# Reading a nanobody interface on a C2 domain-containing protein

The target chain ends in an isoleucine, a branched, oily residue that sits directly after another of its kind and offers a hydrophobic handle to a binder. The target is a C2 domain-containing protein from Artiodactyla, possibly just one domain of it, and the binder is a 122-residue nanobody. All structures and binding changes here are a model's predictions, not laboratory observations.

Target sequence: MELERKRRGEKFADKKPKVQLAISYKDAKLTILVKHMKNIHLPDGSAPSAHVEFYLLPYPSEARRRKTKSVPKCTDPTYNEIVVYDEVTELQGHVLMLIVKSKTTFVGAINIQLCSVTLNEEKWYPLGNSII

Starting nanobody: QVQLVETGGGLVQAGGSLRLSCAASGNISSFNILGWYRQAPGKQRELVAAIIGERITVYADSVQGRFTISRDNAKNAVYLQMNSLTPEDTAVYFCNAQRFLAGRNFFEPAYWGQGTQVTVSS

Predicted starting complex, target first:
């Protein structure tokens, strides 16, 4: 009973989409380990074939876009991929923009202020339904 | 401060097209994210399309392949071309702009227009 109530509570809270990252910074190199996502869905409730795109603000460009592989038809995909930005001379003044897409369809996003990140720690970040 | 004003909404038959325009009172070239959102009666506001930087586009699943977002920095405007409209596209459409002020390590609060009604009849 108590274990089942706890699981129901955790299951309800775990229905929010999220992504697990570890962010490292050394020698002007920003490294993002993309591990897992949970509870990601297309608007119709079906499983997306999701990949993650990264942009580094304030100067986003196609040349600086980074992408993971796509994991077909999965609500809880595993990536275990590293993406790298070179020549990031400081974290202050930069935002890591993370957008989850299924092919070209928007699934979720989060903007991460890099100066506020606990480096070298695996952490779950919530995904919102807005890019702003 | 920047003001955003949407135009181009109206009544259109299913299968038809509309082009929404969003005029900015300030310098739109400074914005990192420009977008269109919509809100239908009884529903939450949802992303329709966005431009990140100059050319990177993102679309909602329901509009992919039918809608096109663009920006024109010289005219200080953002556009949404809407083709193959259906009654499910009926909503108030809002223009949105956001920028990150790197020197202040701060996103400004997002700028929103007042919205323009789009009604698609069957």

Numbering is sequential along each chain, not by an antibody scheme. Mutations were always in the binder, and each trial was compared with its parent, the best design up to that point.

At the start, binder Ile33, Ala50, Asn96 and Gln98 gathered around the target's terminal Ile131 and Ile132. CDR2 covered target Tyr55, Pro60, Met97 and Phe106, while CDR3 lay over target Leu57, Gly93 and Val95.

## Trial 1

N32H, Q98R and F107W together were predicted to be deleterious. In CDR1, His32 touched target Pro58 but lacked the asparagine's hydrogen bond to its backbone. In CDR3, Arg98 stayed against target Ile132, while Trp107 traded target Asn111 for Pro58 and a hydrogen bond to the Gly93 backbone. The pose shifted, pulling binder Ile33 off target Ile131 and binder Phe100 off target His94 and Val95. Those losses may have outweighed the gains, and the parent was kept.

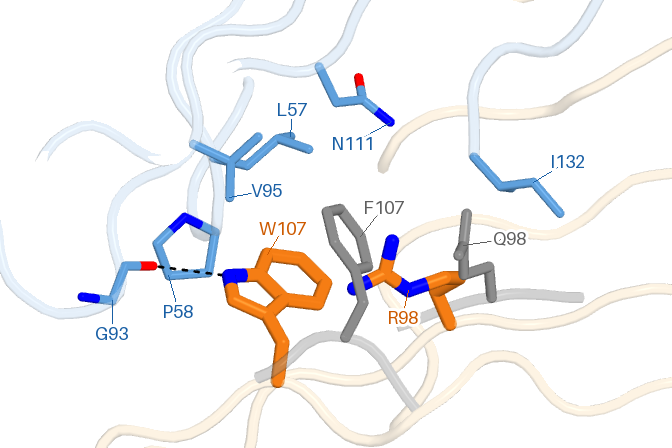
F107W and Q98R near target Leu57, Val95 and Ile132, with old side chains gray, new ones orange and target residues blue. Each close-up shows one of several predicted models, with close polar atoms joined by dashes; a bond that most other predictions lack is treated as absent in the text.

## Trial 2

With A50Y and I52W in CDR2, the nanobody was predicted to bind far more weakly. Ala50 had rested on target Ile131, and Ile52 on target Tyr55, Pro60 and Met97. The model could not place the variant reliably, perhaps because two large rings crowded an already close fit.

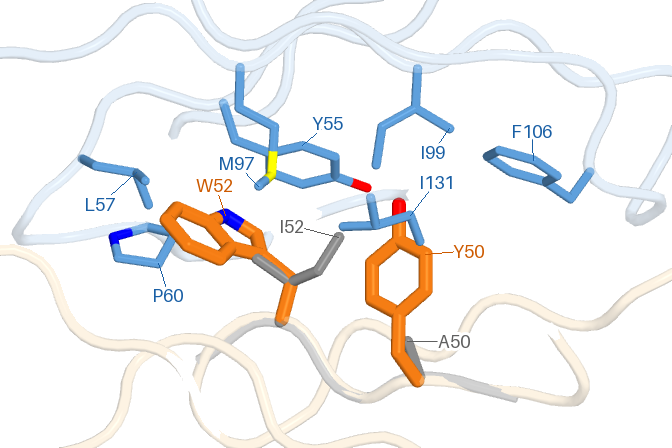
I52W and A50Y, laid onto the parent's pose, near target Tyr55, Pro60, Met97 and Ile131.

## Trial 3

A50G, I52G and F107L were predicted to be strongly deleterious. No dependable pose emerged. Glycine removed the side chains that had met target Ile131 and Met97, and leucine offered less surface than the ring that had covered target Leu57, Val95 and Asn111. Both enlarging and shrinking the CDR2 pair had now fared badly, suggesting that size mattered there.

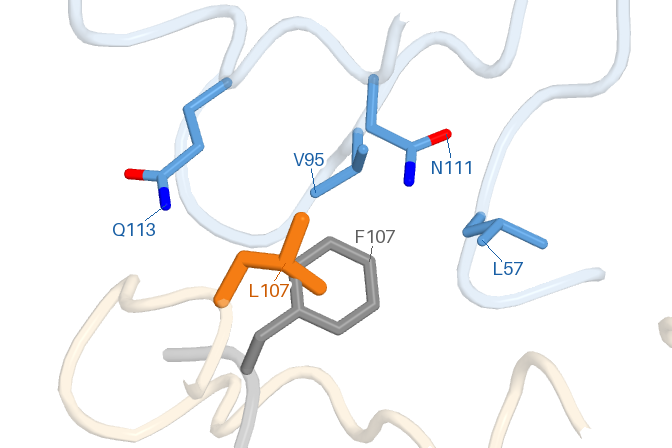
F107L beside target Leu57, Val95 and Asn111.

## Trial 4

Predicted binding was much worse with Y59D, N96E and N105V. Binder Tyr59, in CDR2, had only grazed target Thr104 to Phe106. In CDR3, Asn96 had lain against target Ile132, and Asn105 had hydrogen-bonded to the target's Gly93 backbone. Valine's side chain cannot make that bond, and a charge may be unwelcome beside Ile132, but the variant's pose was too uncertain to check either idea.

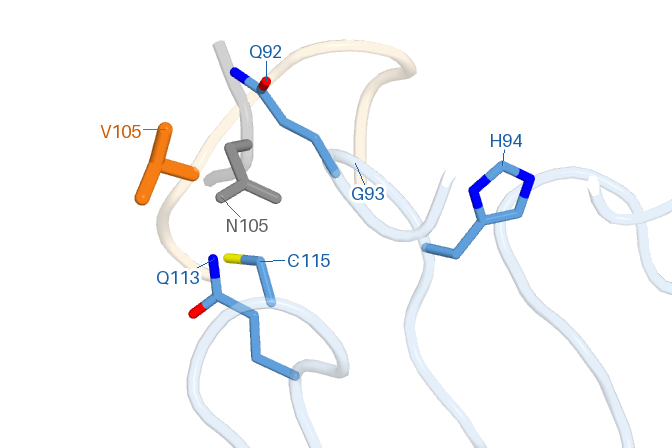
N105V near target Gln92, Gly93 and Gln113.

## Trial 5

The combination of A50L, Q98R and N105G was predicted to bind far worse, and its placement was unresolved. Leucine added bulk where alanine had met target Ile131, arginine brought charge toward target Ile132, and glycine removed the side chain at the Gly93 contact. Any of these could have contributed.

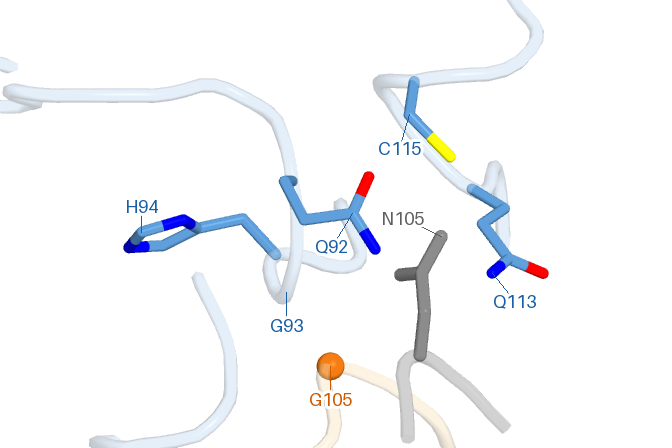
N105G near target Gln92, Gly93 and His94.

## Trial 6

I33N, I56F and N105L gave a variant predicted to bind much more weakly. Binder Ile33, in CDR1, had bridged target Met97, Ile131 and Ile132, a greasy setting that probably suits asparagine poorly. Binder Ile56, in CDR2, had touched target Tyr55 and Ser61, and Leu105 lacked a polar side chain for target Gly93. No credible pose remained to separate these effects.

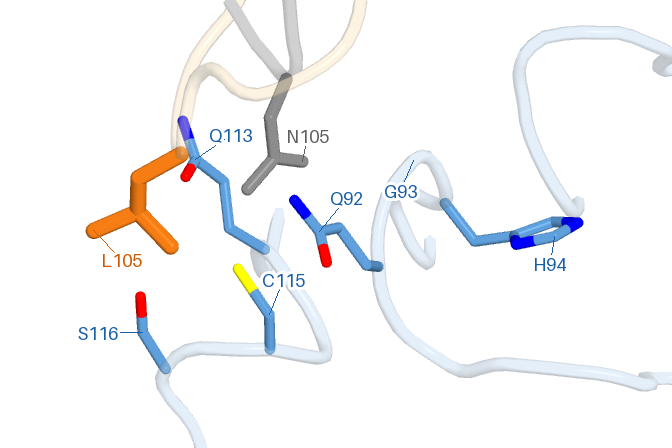
N105L, laid onto the parent's pose, near target Gln92, Gly93 and Gln113.

## Trial 7

I33L with A50L was predicted to be highly deleterious, leaving the binding mode undefined. Both original residues had touched target Ile131. Their replacements were still hydrophobic, so altered branching or extra volume seemed the likelier problem.

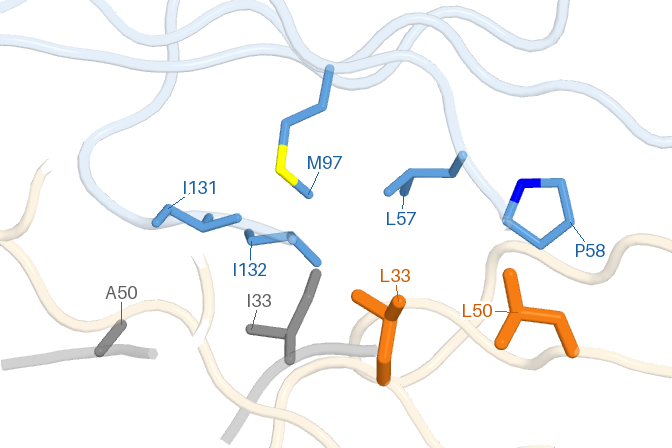
I33L and A50L around target Met97, Ile131 and Ile132.

## Trial 8

Changing CDR2 with R55Y, I56L and T57S made predicted binding far worse. Binder Arg55 and Thr57 had made no stable target contacts, whereas Ile56 had leaned on target Tyr55 and Ser61. The model found no convincing arrangement, and the old contacts did little to explain so large a loss.

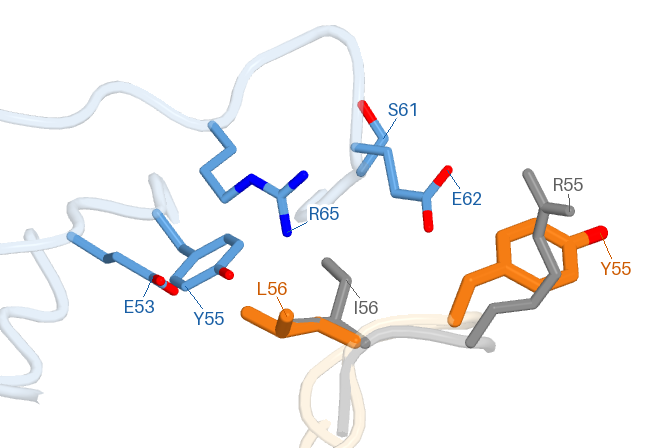
I56L and R55Y, laid onto the parent's pose, near target Tyr55, Ser61 and Glu62.

## Trial 9

F100L and N105D, both in CDR3, were predicted to be beneficial. Leu100 kept target Val95 and exchanged Gly93 and His94 for the more hydrophobic Leu57 and Pro58. Asp105 preserved the hydrogen bond to the target's Gly93 backbone, added contacts with target Gln92, Gln113 and Cys115, and bonded through its own backbone to Gln113. Framework Tyr37 also reached target Ile132. Aspartate resembles asparagine in size and polarity, which plausibly suited this polar edge. The variant became the parent.

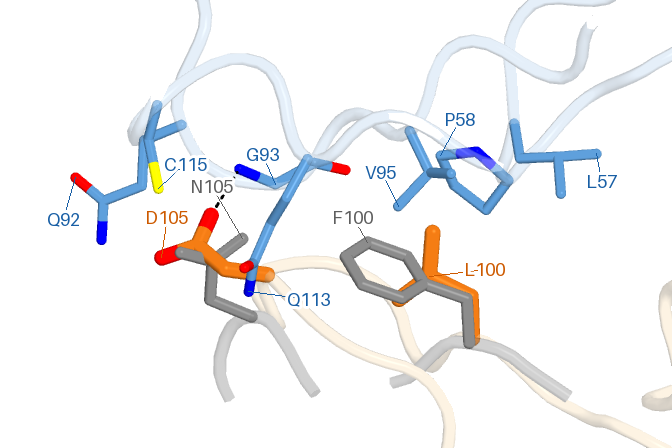
N105D and F100L among target Leu57, Gln92, Gly93, Val95 and Gln113.

## Trial 10

N32H and I56L were predicted to weaken binding greatly, and the variant could not be positioned with confidence. Binder Asn32 had hydrogen-bonded to the target's Pro58 backbone, and Ile56 had contacted target Tyr55, Ser61 and Glu62. Each mutation had appeared in an earlier losing combination, but neither was tested alone.

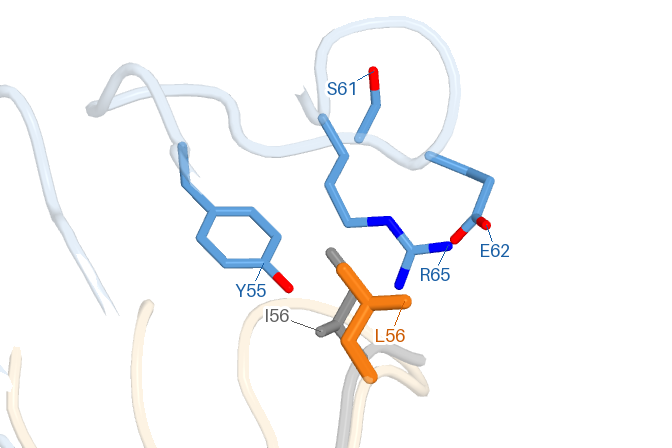
I56L beside target Tyr55, Ser61 and Glu62.

## Trial 11

Pairing N32H with F107W produced a design predicted to bind far worse. The pose moved: His32 left target Pro58 for Ile131 and Ile132, while Trp107 kept target Leu57, lost Asn111 and reached Tyr55, Pro60, Met97 and Glu62. Binder Ile56, Leu100 and Asp105 lost target Glu62, Leu57 and Gln92, respectively. As in trial 1, new tryptophan contacts came with a disturbed interface, and the parent stood.

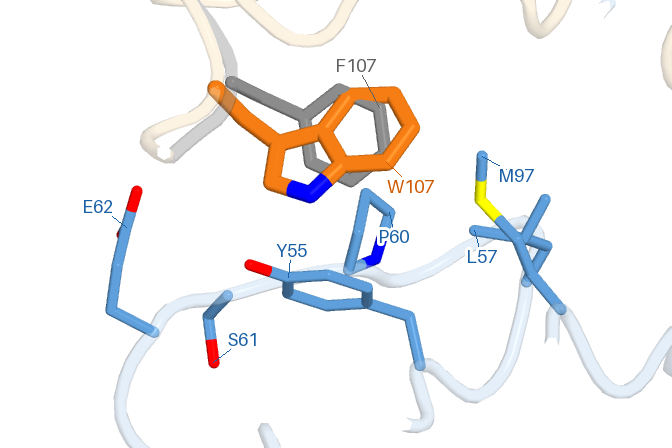
F107W, with the parent laid onto the new pose, near target Tyr55, Leu57, Pro60 and Met97.

## Trial 12

With V58I and L100F, the nanobody was predicted to bind more tightly. In CDR2, isoleucine's extra carbon extended the contact from target Phe106 to Ile99 and Ile131. The restored Phe100 covered target Leu57 and Val95. Binder Asn32 gained packing on target Pro58, and Ile33 on target Leu57 and Ile132, although Asp105 lost its Gly93 bond and its packing on target Gln113 and Cys115. Broader hydrophobic contact may have compensated. This became the parent, carrying V58I and N105D.

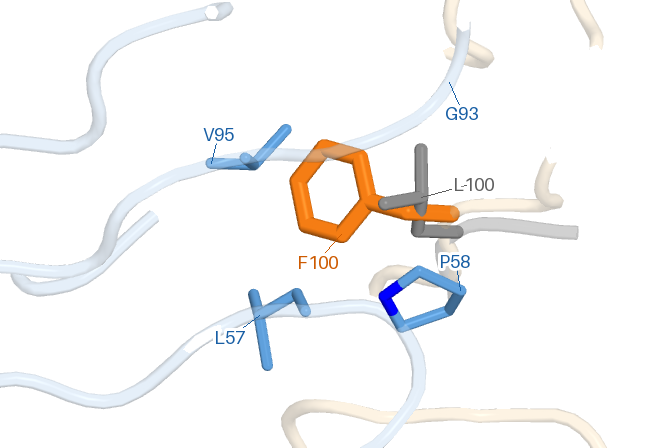
L100F beside target Leu57, Pro58 and Val95.

## Trial 13

I58Y, Q98V and A102Y were predicted to be severely deleterious. Binder Ile58 had nestled among target Ile99, Phe106 and Ile131, where tyrosine may have been too large. In CDR3, Gln98 had touched target Ile132, and Ala102 target Tyr59. With no trustworthy pose, the cause stayed uncertain.

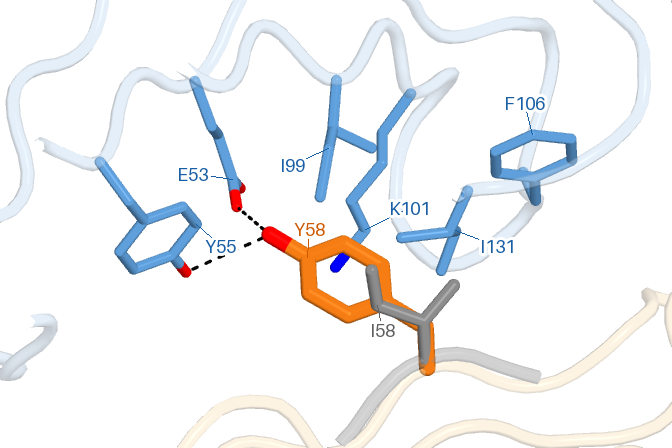
I58Y near target Ile99, Phe106 and Ile131.

## Trial 14

The variant with I58V, L101Y and R104Q was predicted to bind better. Val58 gave up target Ile99 but held Phe106 and Ile131. In CDR3, Tyr101 only brushed target Pro58, Gln92 and Gly93, much as leucine had brushed Pro58 and Gly93. Gln104 skimmed target Gln92 and Gly93 without the backbone hydrogen bond that Arg104 had made to Gly93. These contacts did not explain the gain. All three mutations passed into the new parent.

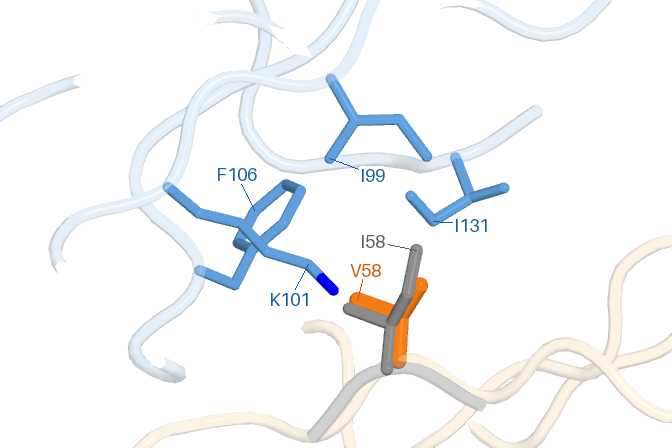
I58V near target Ile99, Phe106 and Ile131.

## Trial 15

N32V, F100I and G103Y were predicted to bind more weakly as a set. Val32 touched target Pro58 and Pro60 but could not supply asparagine's hydrogen bond. Ile100 added target Pro58 to Leu57 and Val95. Tyr103, in CDR3, kept the backbone bond to target Gln92 and reached Glu90. Meanwhile binder Ile52 lost target Tyr55. That loss and the missing hydrogen bond may have outweighed the added packing, and the parent was retained.

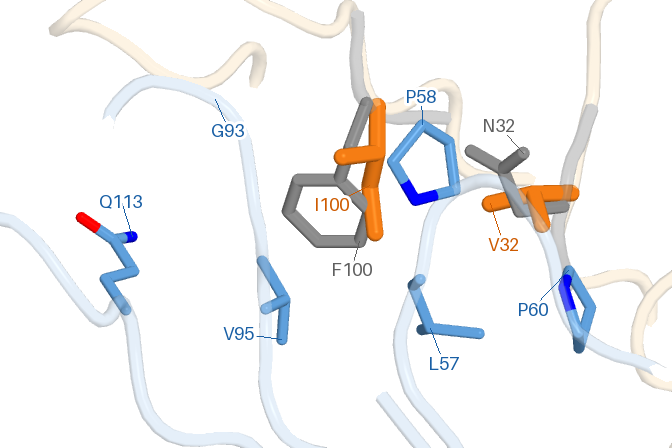
F100I and N32V near target Leu57, Pro58, Pro60 and Val95.

## Trial 16

Introducing N96F and A110M into CDR3 made predicted binding much weaker. Binder Asn96 had sat against target Ile132, which Ala110 only just reached. Larger hydrophobic groups may have crowded the target's terminus, though the model gave no firm pose to confirm it.

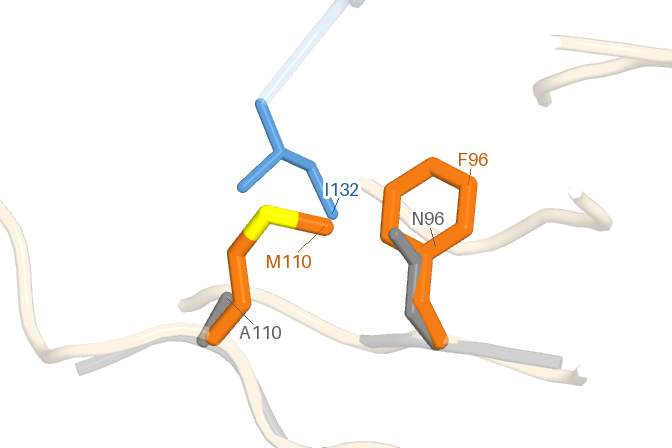
N96F and A110M, laid onto the parent's pose, around target Ile132.

## Trial 17

N32M plus A102K was predicted to be strongly deleterious. Met32 spread over target Leu57, Pro58 and Pro60 without the hydrogen bond, and Lys102 touched target Pro58 in place of Tyr59. Binder Phe100 and Asp105 gained contacts, but Ile33 lost target Leu57, Ile52 lost target Tyr55, and Tyr37 lost its hydrogen bond to target Ser130. Disruption across the interface probably dominated, so the parent remained.

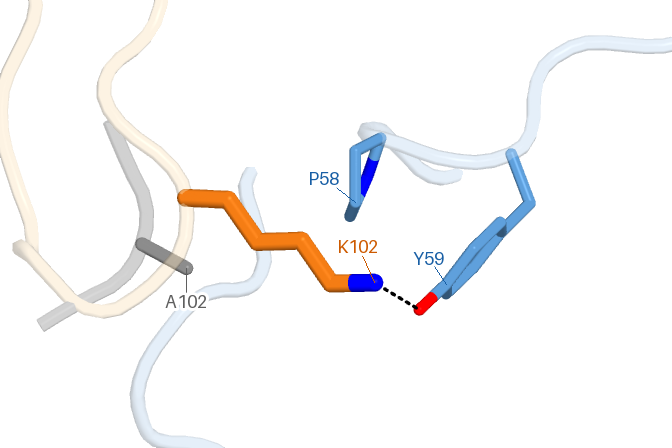
A102K, with the parent laid onto the new pose, near target Pro58 and Tyr59.

## The resulting design

The best design came from trial 14. It differed from the start by L101Y, R104Q and N105D, had a confidently modelled interface and was predicted to bind far better.

Final sequence: QVQLVETGGGLVQAGGSLRLSCAASGNISSFNILGWYRQAPGKQRELVAAIIGERITVYADSVQGRFTISRDNAKNAVYLQMNSLTPEDTAVYFCNAQRFYAGQDFFEPAYWGQGTQVTVSS

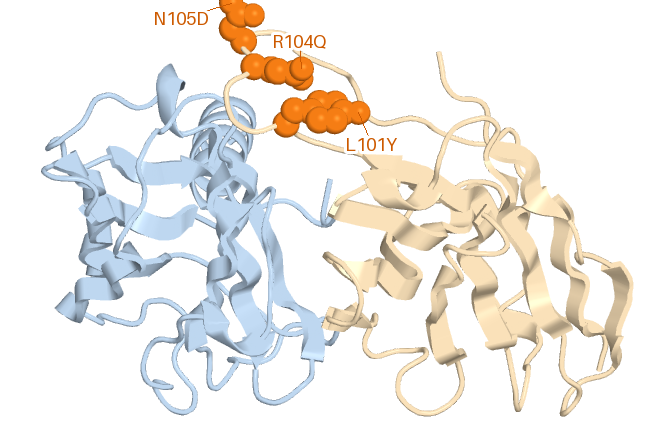
The final complex, with the target pale blue, the binder pale orange and the side chains that differ from the start as orange spheres.

## What this target wants

The predictions favor a close hydrophobic fit around target Met97, Phe106, Ile131 and Ile132, supplied by binder Ile33, Leu47, a small Ala50 and valine or isoleucine at 58. Binder Ile52 and Ile56 cover target Tyr55 and Pro60, and Phe100 covers target Leu57 and Val95.

They also favor keeping the polar anchors: binder Asn32 to the target's Pro58 backbone, Tyr37 to target Ser130 and the Ile131 backbone, Asp61 to target Thr105, and the backbone at 103 to target Gln92. Binder Asn96 and Gln98 suit the space beside target Ile132. Tyr101, Gln104 and Asp105 belong to the favored combination, although none made a prominent contact in the final model.

The predictions argue against replacing binder Asn32, resizing 50 and 52, putting leucine at 56 or tryptophan at 107, and adding bulk or charge around the target's terminal isoleucines. Because mutations always came in groups, these are warnings from combinations, not verdicts on single residues.